Side-chain replacements in an antibody Fv against ribonuclease P protein

The target is the ribonuclease P protein component from Chitinophagaceae: MAKQFTLNKTERLKRRKIIEQLFSEGRAVTAFPIRVQYKMVDQLAVPLQAGFSVSSRNFKRAVDRNRIKRLIREAYRLQKLPLEQALQTKEQQLALFLIYTGKELPAYALVKEKVEVVLKKLLQTVNGVK

The starting Fv, heavy and light variable domains: VH: EVQLVESGGGLVQPGRSLRLSCAASGFTFSDYVMHWARQVPGKGLEWVSGISSGGGFTEYADSVKGRFAMSRDNAKNSLYLEMNSLRTEDTALYYCAKQDIDFDDGVRIVMDVWGQGTTVTVSS VL: DIQMTQSPSSLSASVGDRVTITCRASQSIDDFLSWYQQKPGKAPKLLINSADSLESGVPPWFSGSGSGTDFTLTISSLQPEDFATYYCQQLYNIRRTFGQGTKVEIK

Predicted structure:
């Protein structure tokens, strides 16, 4: 079992107050069809928390919505480690909300590619690249 | 029942100050971002300011920045707008509004509950 | 600042007419757009969230569409109670900017 690729309960963003902060005080990065709302916070027990969303308006069948969420979570889970390590080293905490903004059911390859793009942009931000 | 009730409006002269209040009930006030908006007679709605649920982050429309200060007292379920250096163009009906966010099925961000407003008239 | 431009500023229509109101953002706001209805002497009432999603209790003859910069509110068959002023609002950033409004009047 690869422990560095887990996405357990403590790594999931579910608290309304923090989610409100993301959308009132935070910033966004985008690589269509993935948008990430993010903010540095100081309320987390872990370096990185992430939430995931797919609109029922764009996808009427629950199986399709659950599939898209699973694709995004899997892509995030497998690619989050460099960002987690950077946050740990800097003693910083980051909250993310990953949103699927496309209207068509995606292939995993597309999701993996675009999640990689947004996570690399976030890593550059955390490392202070200007 | 979620309710917002504004108060503190009135007639004031240009250059003077006025403090508006908004009393909230029927929801956990400290969990929500709050906003002020206004409506000038004969014109449309204008967003004025917003404040984070904890009160530590505020933002203002450019037309009022530096003159207005928004605050909240979560223990009293109250929202405030201190309006300084008032101008005739600040004459409006002032609303407080509650923000709501849902994220279970997509992200829904709205200003879902509004008060009835309090009138501010700035005239010499 | 994200500017929201509504068109038209006003229109006259008869009961049963299809009414279309447009809203254009100065930059992409994805689908973070709401539509409000306001009747004289009343606070604004939320009709549509996320560009195209009807709020609970809103009549089915209202619909919204669009994403990015161009958005439309449609009233498919105007009712007597729908004569009001309509506003779009962006919720992409904290500055929650409104359009200037569209007054729908009885012909």
């Amino acid at each position: 079992m690869a422990k560095q690729f887990t996405l357990n309960k403590t790594e999931r963003l579910k608290r309304r107050k923090i989610i409100e902060q993301l959308f009132s005080e935070g910033r966004a990065v985008t690589a269509f069809p993935i948008r990430v709302q993010y903010k540095m916070v100081d309320q987390l027990a872990v370096p990185l928390q992430a939430g995931f969303s797919v609109s029922s308006r764009n996808f009427k069948r629950a199986v399709d919505r659950n599939r898209i969420k699973r694709l995004i979570r899997e892509a995030y889970r497998l690619q989050k480690l460099p960002l987690e390590q950077a946050l740990q080293t800097k003693e910083q905490q980051l909250a993310l909300f990953l949103i699927y903004t496309g209207k068509e059911l995606p292939a995993y390859a597309l999701v993996k590619e675009k999640v990689e793009v947004v996570l690399k942009k976030l890593l550059q931000t955390v490392n202070g690249v200007k | 029942e979620v309710q917002l009730v504004e108060s503190g409006g009135g007639l004031v002269q240009p250059g003077r100050s006025l403090r508006l209040s908004c009393a909230a009930s029927g929801f956990t006030f400290s969990d929500y971002v709050m906003h002020w908006a206004r409506q000038v007679p004969g014109k449309g709605l204008e967003w004025v300011s917003g404040i984070s649920s904890g009160g530590g982050f505020t933002e203002y429309a450019d037309s009022v920045k530096g003159r207005f200060a928004m605050s909240r007292d979560n223990a009293k379920n109250s929202l405030y707008l201190e309006m300084n250096s008032l101008r005739t163009e600040d004459t409006a009906l002032y609303y407080c509004a509650k923000q709501d966010i849902d994220f279970d099925d997509g992200v829904r961000i709205v200003m879902d509950v509004w008060g009835q407003g309090t009138t501010v008239t700035v005239s010499s | 600042d994200i500017q929201m431009t509504q068109s038209p500023s006003s229109l006259s229509a008869s009961v049963g007419d299809r009414v279309t109101i447009t809203c254009r953002a100065s930059q992409s706001i994805d689908d973070f757009l709401s539509w409000y209805q306001q009747k004289p002497g009343k606070a604004p009432k939320l009709l549509i969230n996320s560009a195209d999603s009807l709020e609970s209790g809103v009549p089915p003859w209202f619909s919204g569409s669009g994403s990015g910069t161009d958005f439309t509110l449609t009233i498919s068959s105007l009712q007597p109670e729908d004569f009001a002023t309509y506003y779009c609002q962006q919720l992409y950033n904290i500055r929650r900017t409104f359009g200037q409004g569209t007054k729908v009047e009885i012909k």

The target site combines a helical stretch (R16 to E25), strand residues R35, S53, F97 and I99, a loop (V54 to R57), and R65. Heavy CDR3 covers the hydrophobic side chains, while the light chain meets target R35 and R57. Numbering is sequential along each chain, and binder residues are marked heavy or light. Every structure and outcome here is a computed prediction, and none rests on a binding measurement.

The first mutant is heavy F57R/I101V/F103Y/I109L. In the starting design these positions touch, respectively, target E25; R16, E20 and F23; I19 and F97; and F23. Predicted affinity decreases. The mutant cannot be placed reliably on the target, and no single replacement can be blamed.

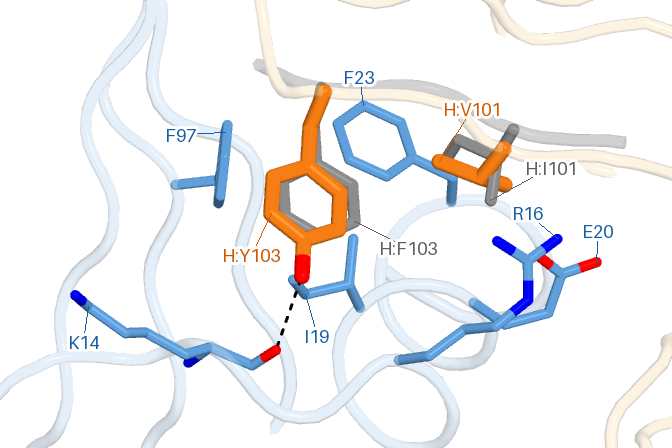
Heavy F103Y/I101V, with old side chains gray and new ones orange, beside target K14, R16, I19, E20, F23 and F97 in blue. Throughout, dashed lines are the polar contacts of just the one model drawn; the description keeps to bonds found in a majority of the models.

Heavy V33R/F57Y changes a valine that grazes target E20 and S24 and a phenylalanine resting against target E25. The pair is predicted to weaken binding. Arginine might seem suited to these acidic neighbours, but the modelled complex is too uncertain to explain the result.

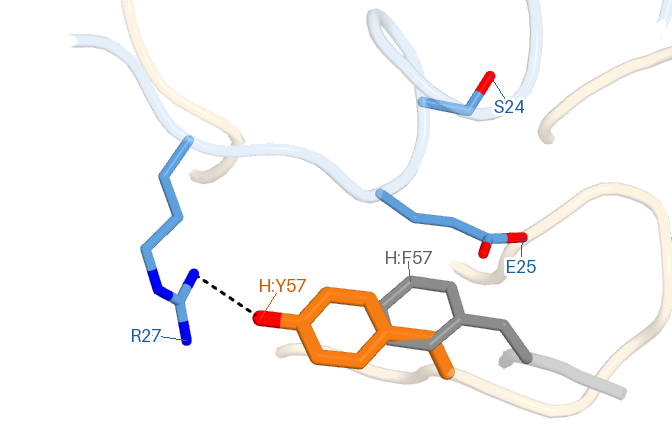
Heavy F57Y near target S24, E25 and R27.

Heavy S53D/I109F comes with light D52N/Y92D. Heavy S53 has no stable contact, heavy I109 meets target F23, light D52 brushes target R57 and K103, and light Y92 lies against target R35. This mutant is inferior by the score, with no dependable geometry to say why.

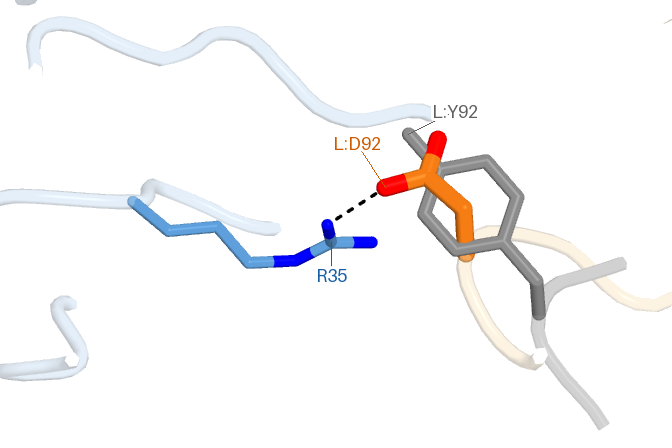
Light Y92D beside target R35.

Heavy Y32V/S53G shrinks a tyrosine just within reach of target R16 and removes the unengaged serine side chain. It is expected to reduce affinity. Its contacts are unresolved, so the cause stays open.

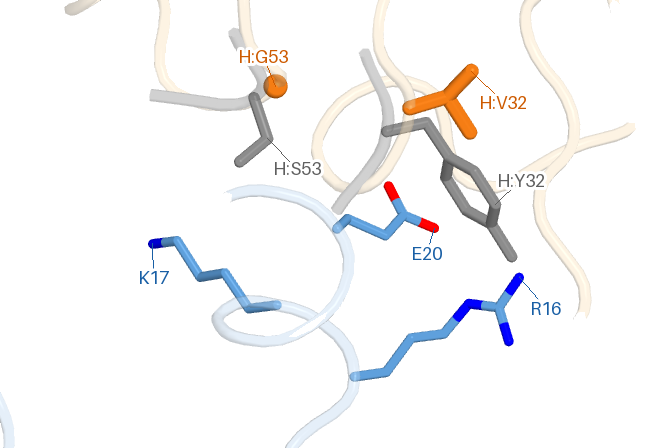
Heavy Y32V/S53G with target R16, K17 and E20.

Light F32R replaces a CDR1 ring that lies against target R35. Predicted affinity falls, and the starting design remains the incumbent. No trustworthy pose emerges, but exchanging aromatic packing for a positive charge beside an arginine is a plausible cost.

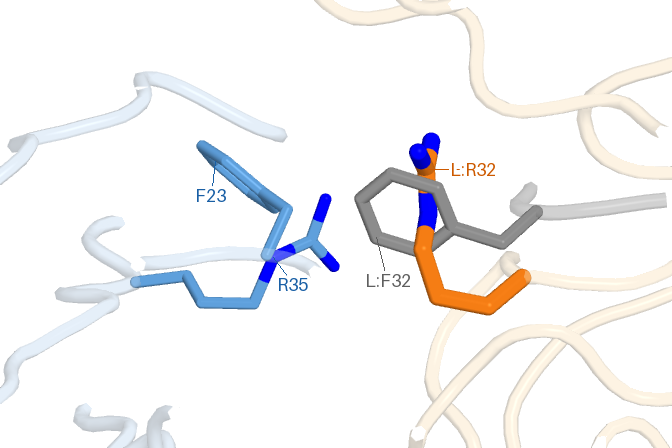
Light F32R with target F23 and R35.

Heavy V33F is paired with light S53N. The valine skims target E20 and S24, while the serine touches and hydrogen-bonds to target R57. This mutant is predicted to strengthen binding and becomes the incumbent. Heavy F33 now rests on target S24 and makes a backbone hydrogen bond with E20, and heavy Q99 gains a hydrogen bond to target S24. Light N53 has no lasting contact, but light D31 and D52 form salt bridges to target R57. Heavy I101 loses its packing on target F23. Fuller coverage of the helix or better charge pairing could explain the gain, and the two cannot be separated.

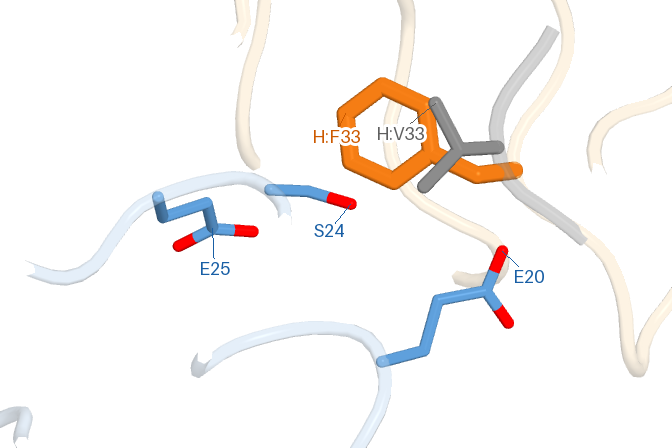
Heavy V33F with target E20, S24 and E25.

Light S50F puts a ring in place of a CDR2 serine that only grazes target R57. Predicted affinity decreases sharply. There is no reliable pose to inspect, though the added bulk may crowd that arginine out of its salt bridges.

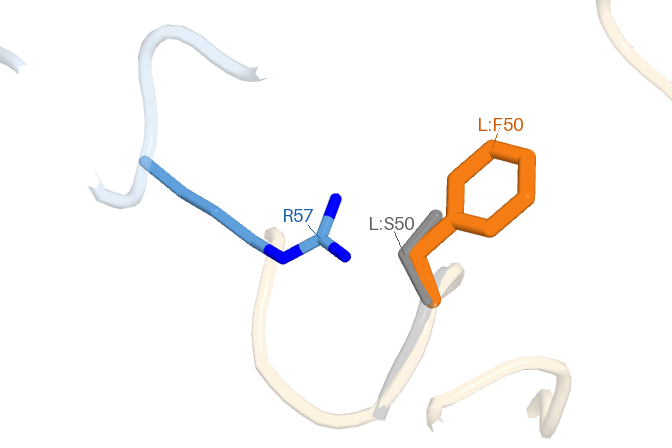
Light S50F, laid onto the incumbent's pose, beside target R57.

Heavy F103Y/G106N alters a ring touching target R16, I19 and F97, and a glycine whose backbone hydrogen-bonds to target S53 and V54. By the score, it is inferior to the incumbent. The tyrosine keeps the same partners, but heavy N106 trades the backbone bonds for packing and a hydrogen bond at target S55, and heavy D105 stops packing against target S56. Lost backbone pairing is a likely cause, although the tyrosine hydroxyl may also contribute.

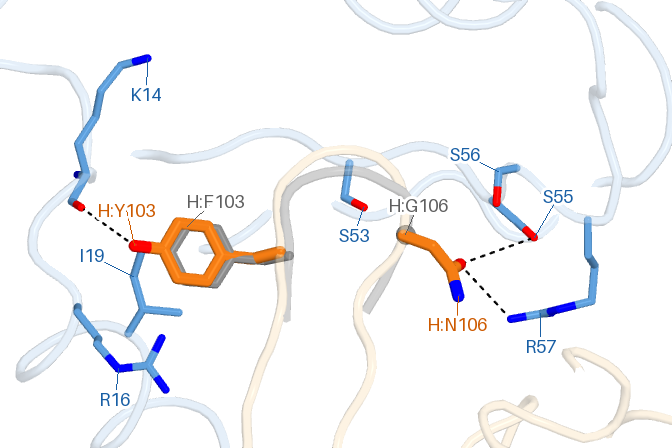
Heavy F103Y/G106N with target K14, R16, I19, S53, S55, S56 and R57.

Heavy S53R/F103W/V107I is combined with light Y92T. Heavy S53 brushes target K17, heavy F103 covers target R16, I19 and F97, heavy V107 meets target F23, F97 and I99, and light Y92 leans on target R35. The combination is expected to enhance affinity and is carried forward whole. Heavy W103 and I107 keep their predecessors' partners, heavy R53 lies along target K17, and light T92 leaves target R35 and scarcely reaches Q37. Heavy F33 adds contact with target Q21, and light I94 pairs its backbone with that of target S24. Larger side chains may fill the hydrophobic patch better, but neither heavy F103W nor V107I is tested alone.

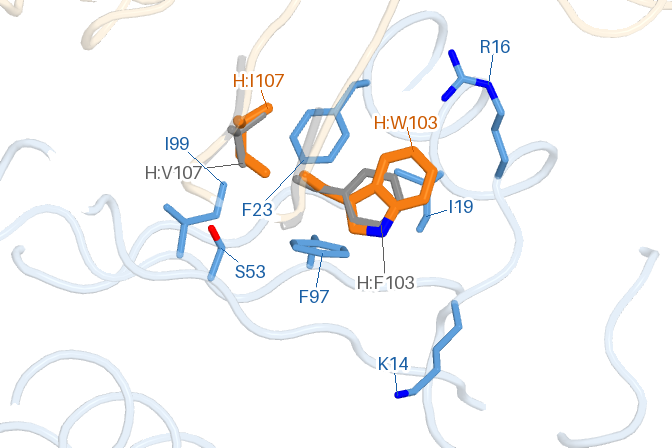
Heavy F103W/V107I with target K14, R16, I19, F23, S53, F97 and I99.

Heavy F57L/D105G changes the ring against target E25 and an aspartate that touches and hydrogen-bonds to target S56. Binding is predicted to weaken. The leucine still reaches target E25, while the glycine holds target S56 through backbone hydrogen bonds alone, and light I94 loses its packing on target S24. The missing aspartate side chain, a more flexible loop or the lost ring could each be responsible.

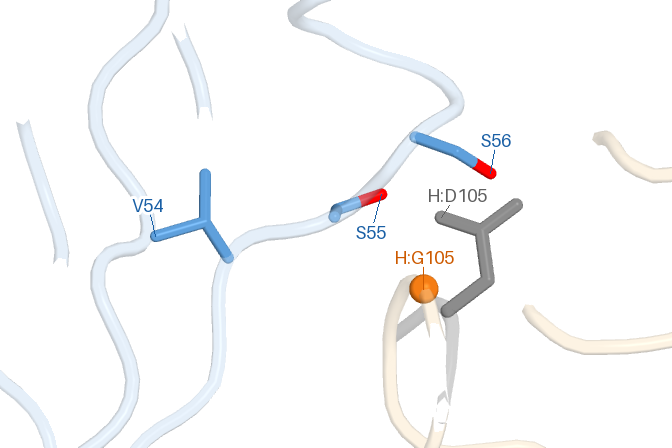
Heavy D105G with target V54, S55 and S56.

Heavy R53S restores serine where the arginine lies along target K17. This mutant is superior by the score and becomes the incumbent. The serine hardly reaches that lysine, but heavy Y32 now packs against target R16 and light R96 hydrogen-bonds to the backbone of target F23. Heavy D100 also comes close to the like-charged target E20. The arginine was probably a burden beside positively charged target K17, which suggests that the earlier gain came from its companion replacements.

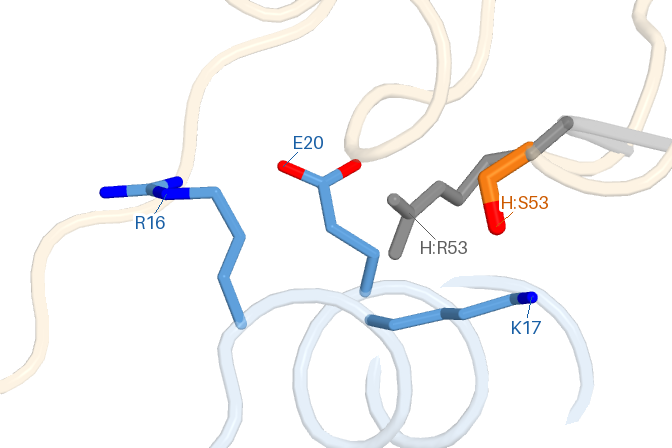
Heavy R53S with target R16, K17 and E20.

Heavy I101N puts an amide in place of an isoleucine that contacts target E20 and F23 and makes a backbone hydrogen bond to R16. It is expected to reduce affinity. The asparagine finds no stable partner and the Fv shifts. Heavy D31 gains a salt bridge to target R16, but heavy Y32 and F33 lose contacts on the helix. The hydrophobic side chain seems to help seat the antibody.

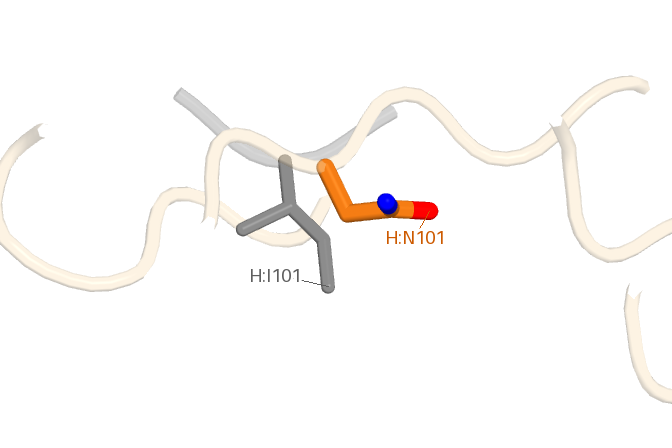
Heavy I101N, with the old binder laid onto the new pose and no target residue near enough to draw.

Light D30N neutralizes an aspartate that packs against target R35 and forms a salt bridge with it. Predicted affinity is essentially unchanged, and the incumbent stays. The packing survives without the bridge, light G66 gains a backbone hydrogen bond to target R57, and heavy D105 loses a hydrogen bond to target S56. The charge appears dispensable, or its loss is offset.

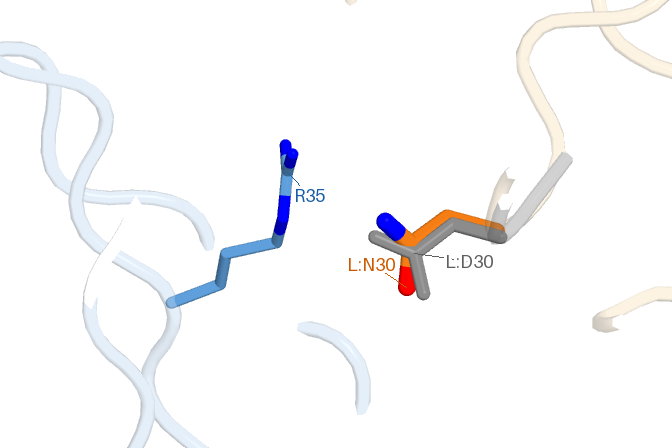
Light D30N beside target R35.

Heavy I109L with light D30E reshapes a side chain on target F23 and lengthens the acid paired with target R35. The mutant is predicted to weaken binding greatly. The leucine still touches target F23, but the Fv shifts and the glutamate moves to target V29 and T30. Heavy Y32 leaves target R16, and heavy F33 exchanges its E20 hydrogen bond and Q21 contact for packing on target F23. Both replacements conserve chemistry, so shape or reach probably matters at one or both positions.

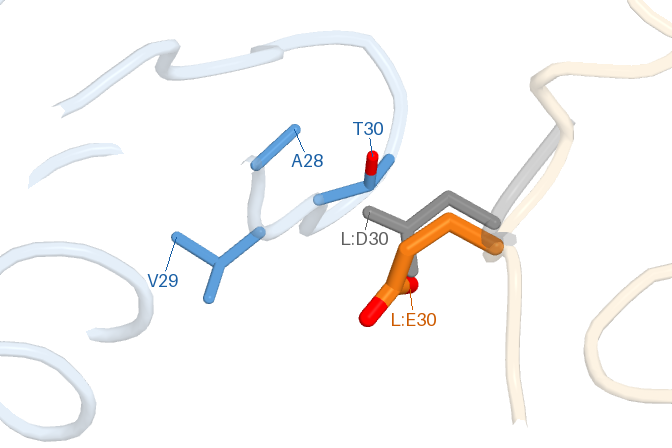
Light D30E, with the old binder laid onto the new pose, near target A28, V29 and T30.

The best design is the incumbent left by the heavy R53S reversion, carrying heavy V33F/F103W/V107I and light S53N/Y92T. It is far superior to the start by the score, and its interface is modelled with moderate confidence.

Its sequence: VH: EVQLVESGGGLVQPGRSLRLSCAASGFTFSDYFMHWARQVPGKGLEWVSGISSGGGFTEYADSVKGRFAMSRDNAKNSLYLEMNSLRTEDTALYYCAKQDIDWDDGIRIVMDVWGQGTTVTVSS VL: DIQMTQSPSSLSASVGDRVTITCRASQSIDDFLSWYQQKPGKAPKLLINSADNLESGVPPWFSGSGSGTDFTLTISSLQPEDFATYYCQQLTNIRRTFGQGTKVEIK

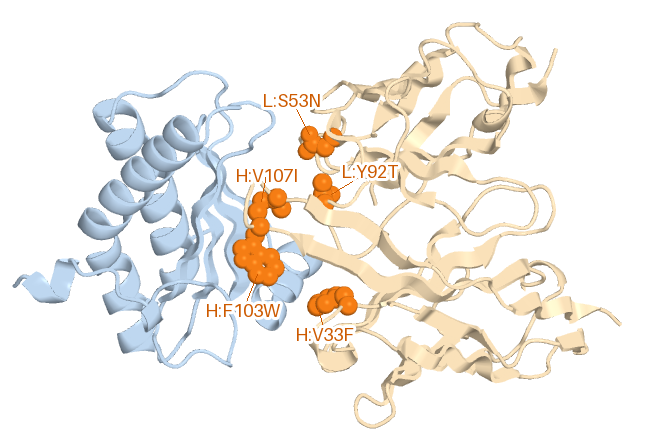
The whole final complex, target pale blue and binder pale orange, with side chains that differ from the start as orange spheres.

The predictions favor a hydrophobic heavy CDR3 over target I19, F23, F97 and I99, with tryptophan at heavy 103 and isoleucines at heavy 101, 107 and 109. They also favor heavy D105 and G106 along the target loop, phenylalanines at heavy 33 and 57 against the helix, light F32 on target R35, and acidic light D31 and D52 around target R57. Light 30 accepts aspartate or asparagine. Many of these preferences rest on grouped replacements or modelled contacts alone. Single replacements argue directly against asparagine at heavy 101, arginine at heavy 53 or light 32, and a bulky ring at light 50. The seemingly conservative pairing of heavy I109L with light D30E is also best avoided.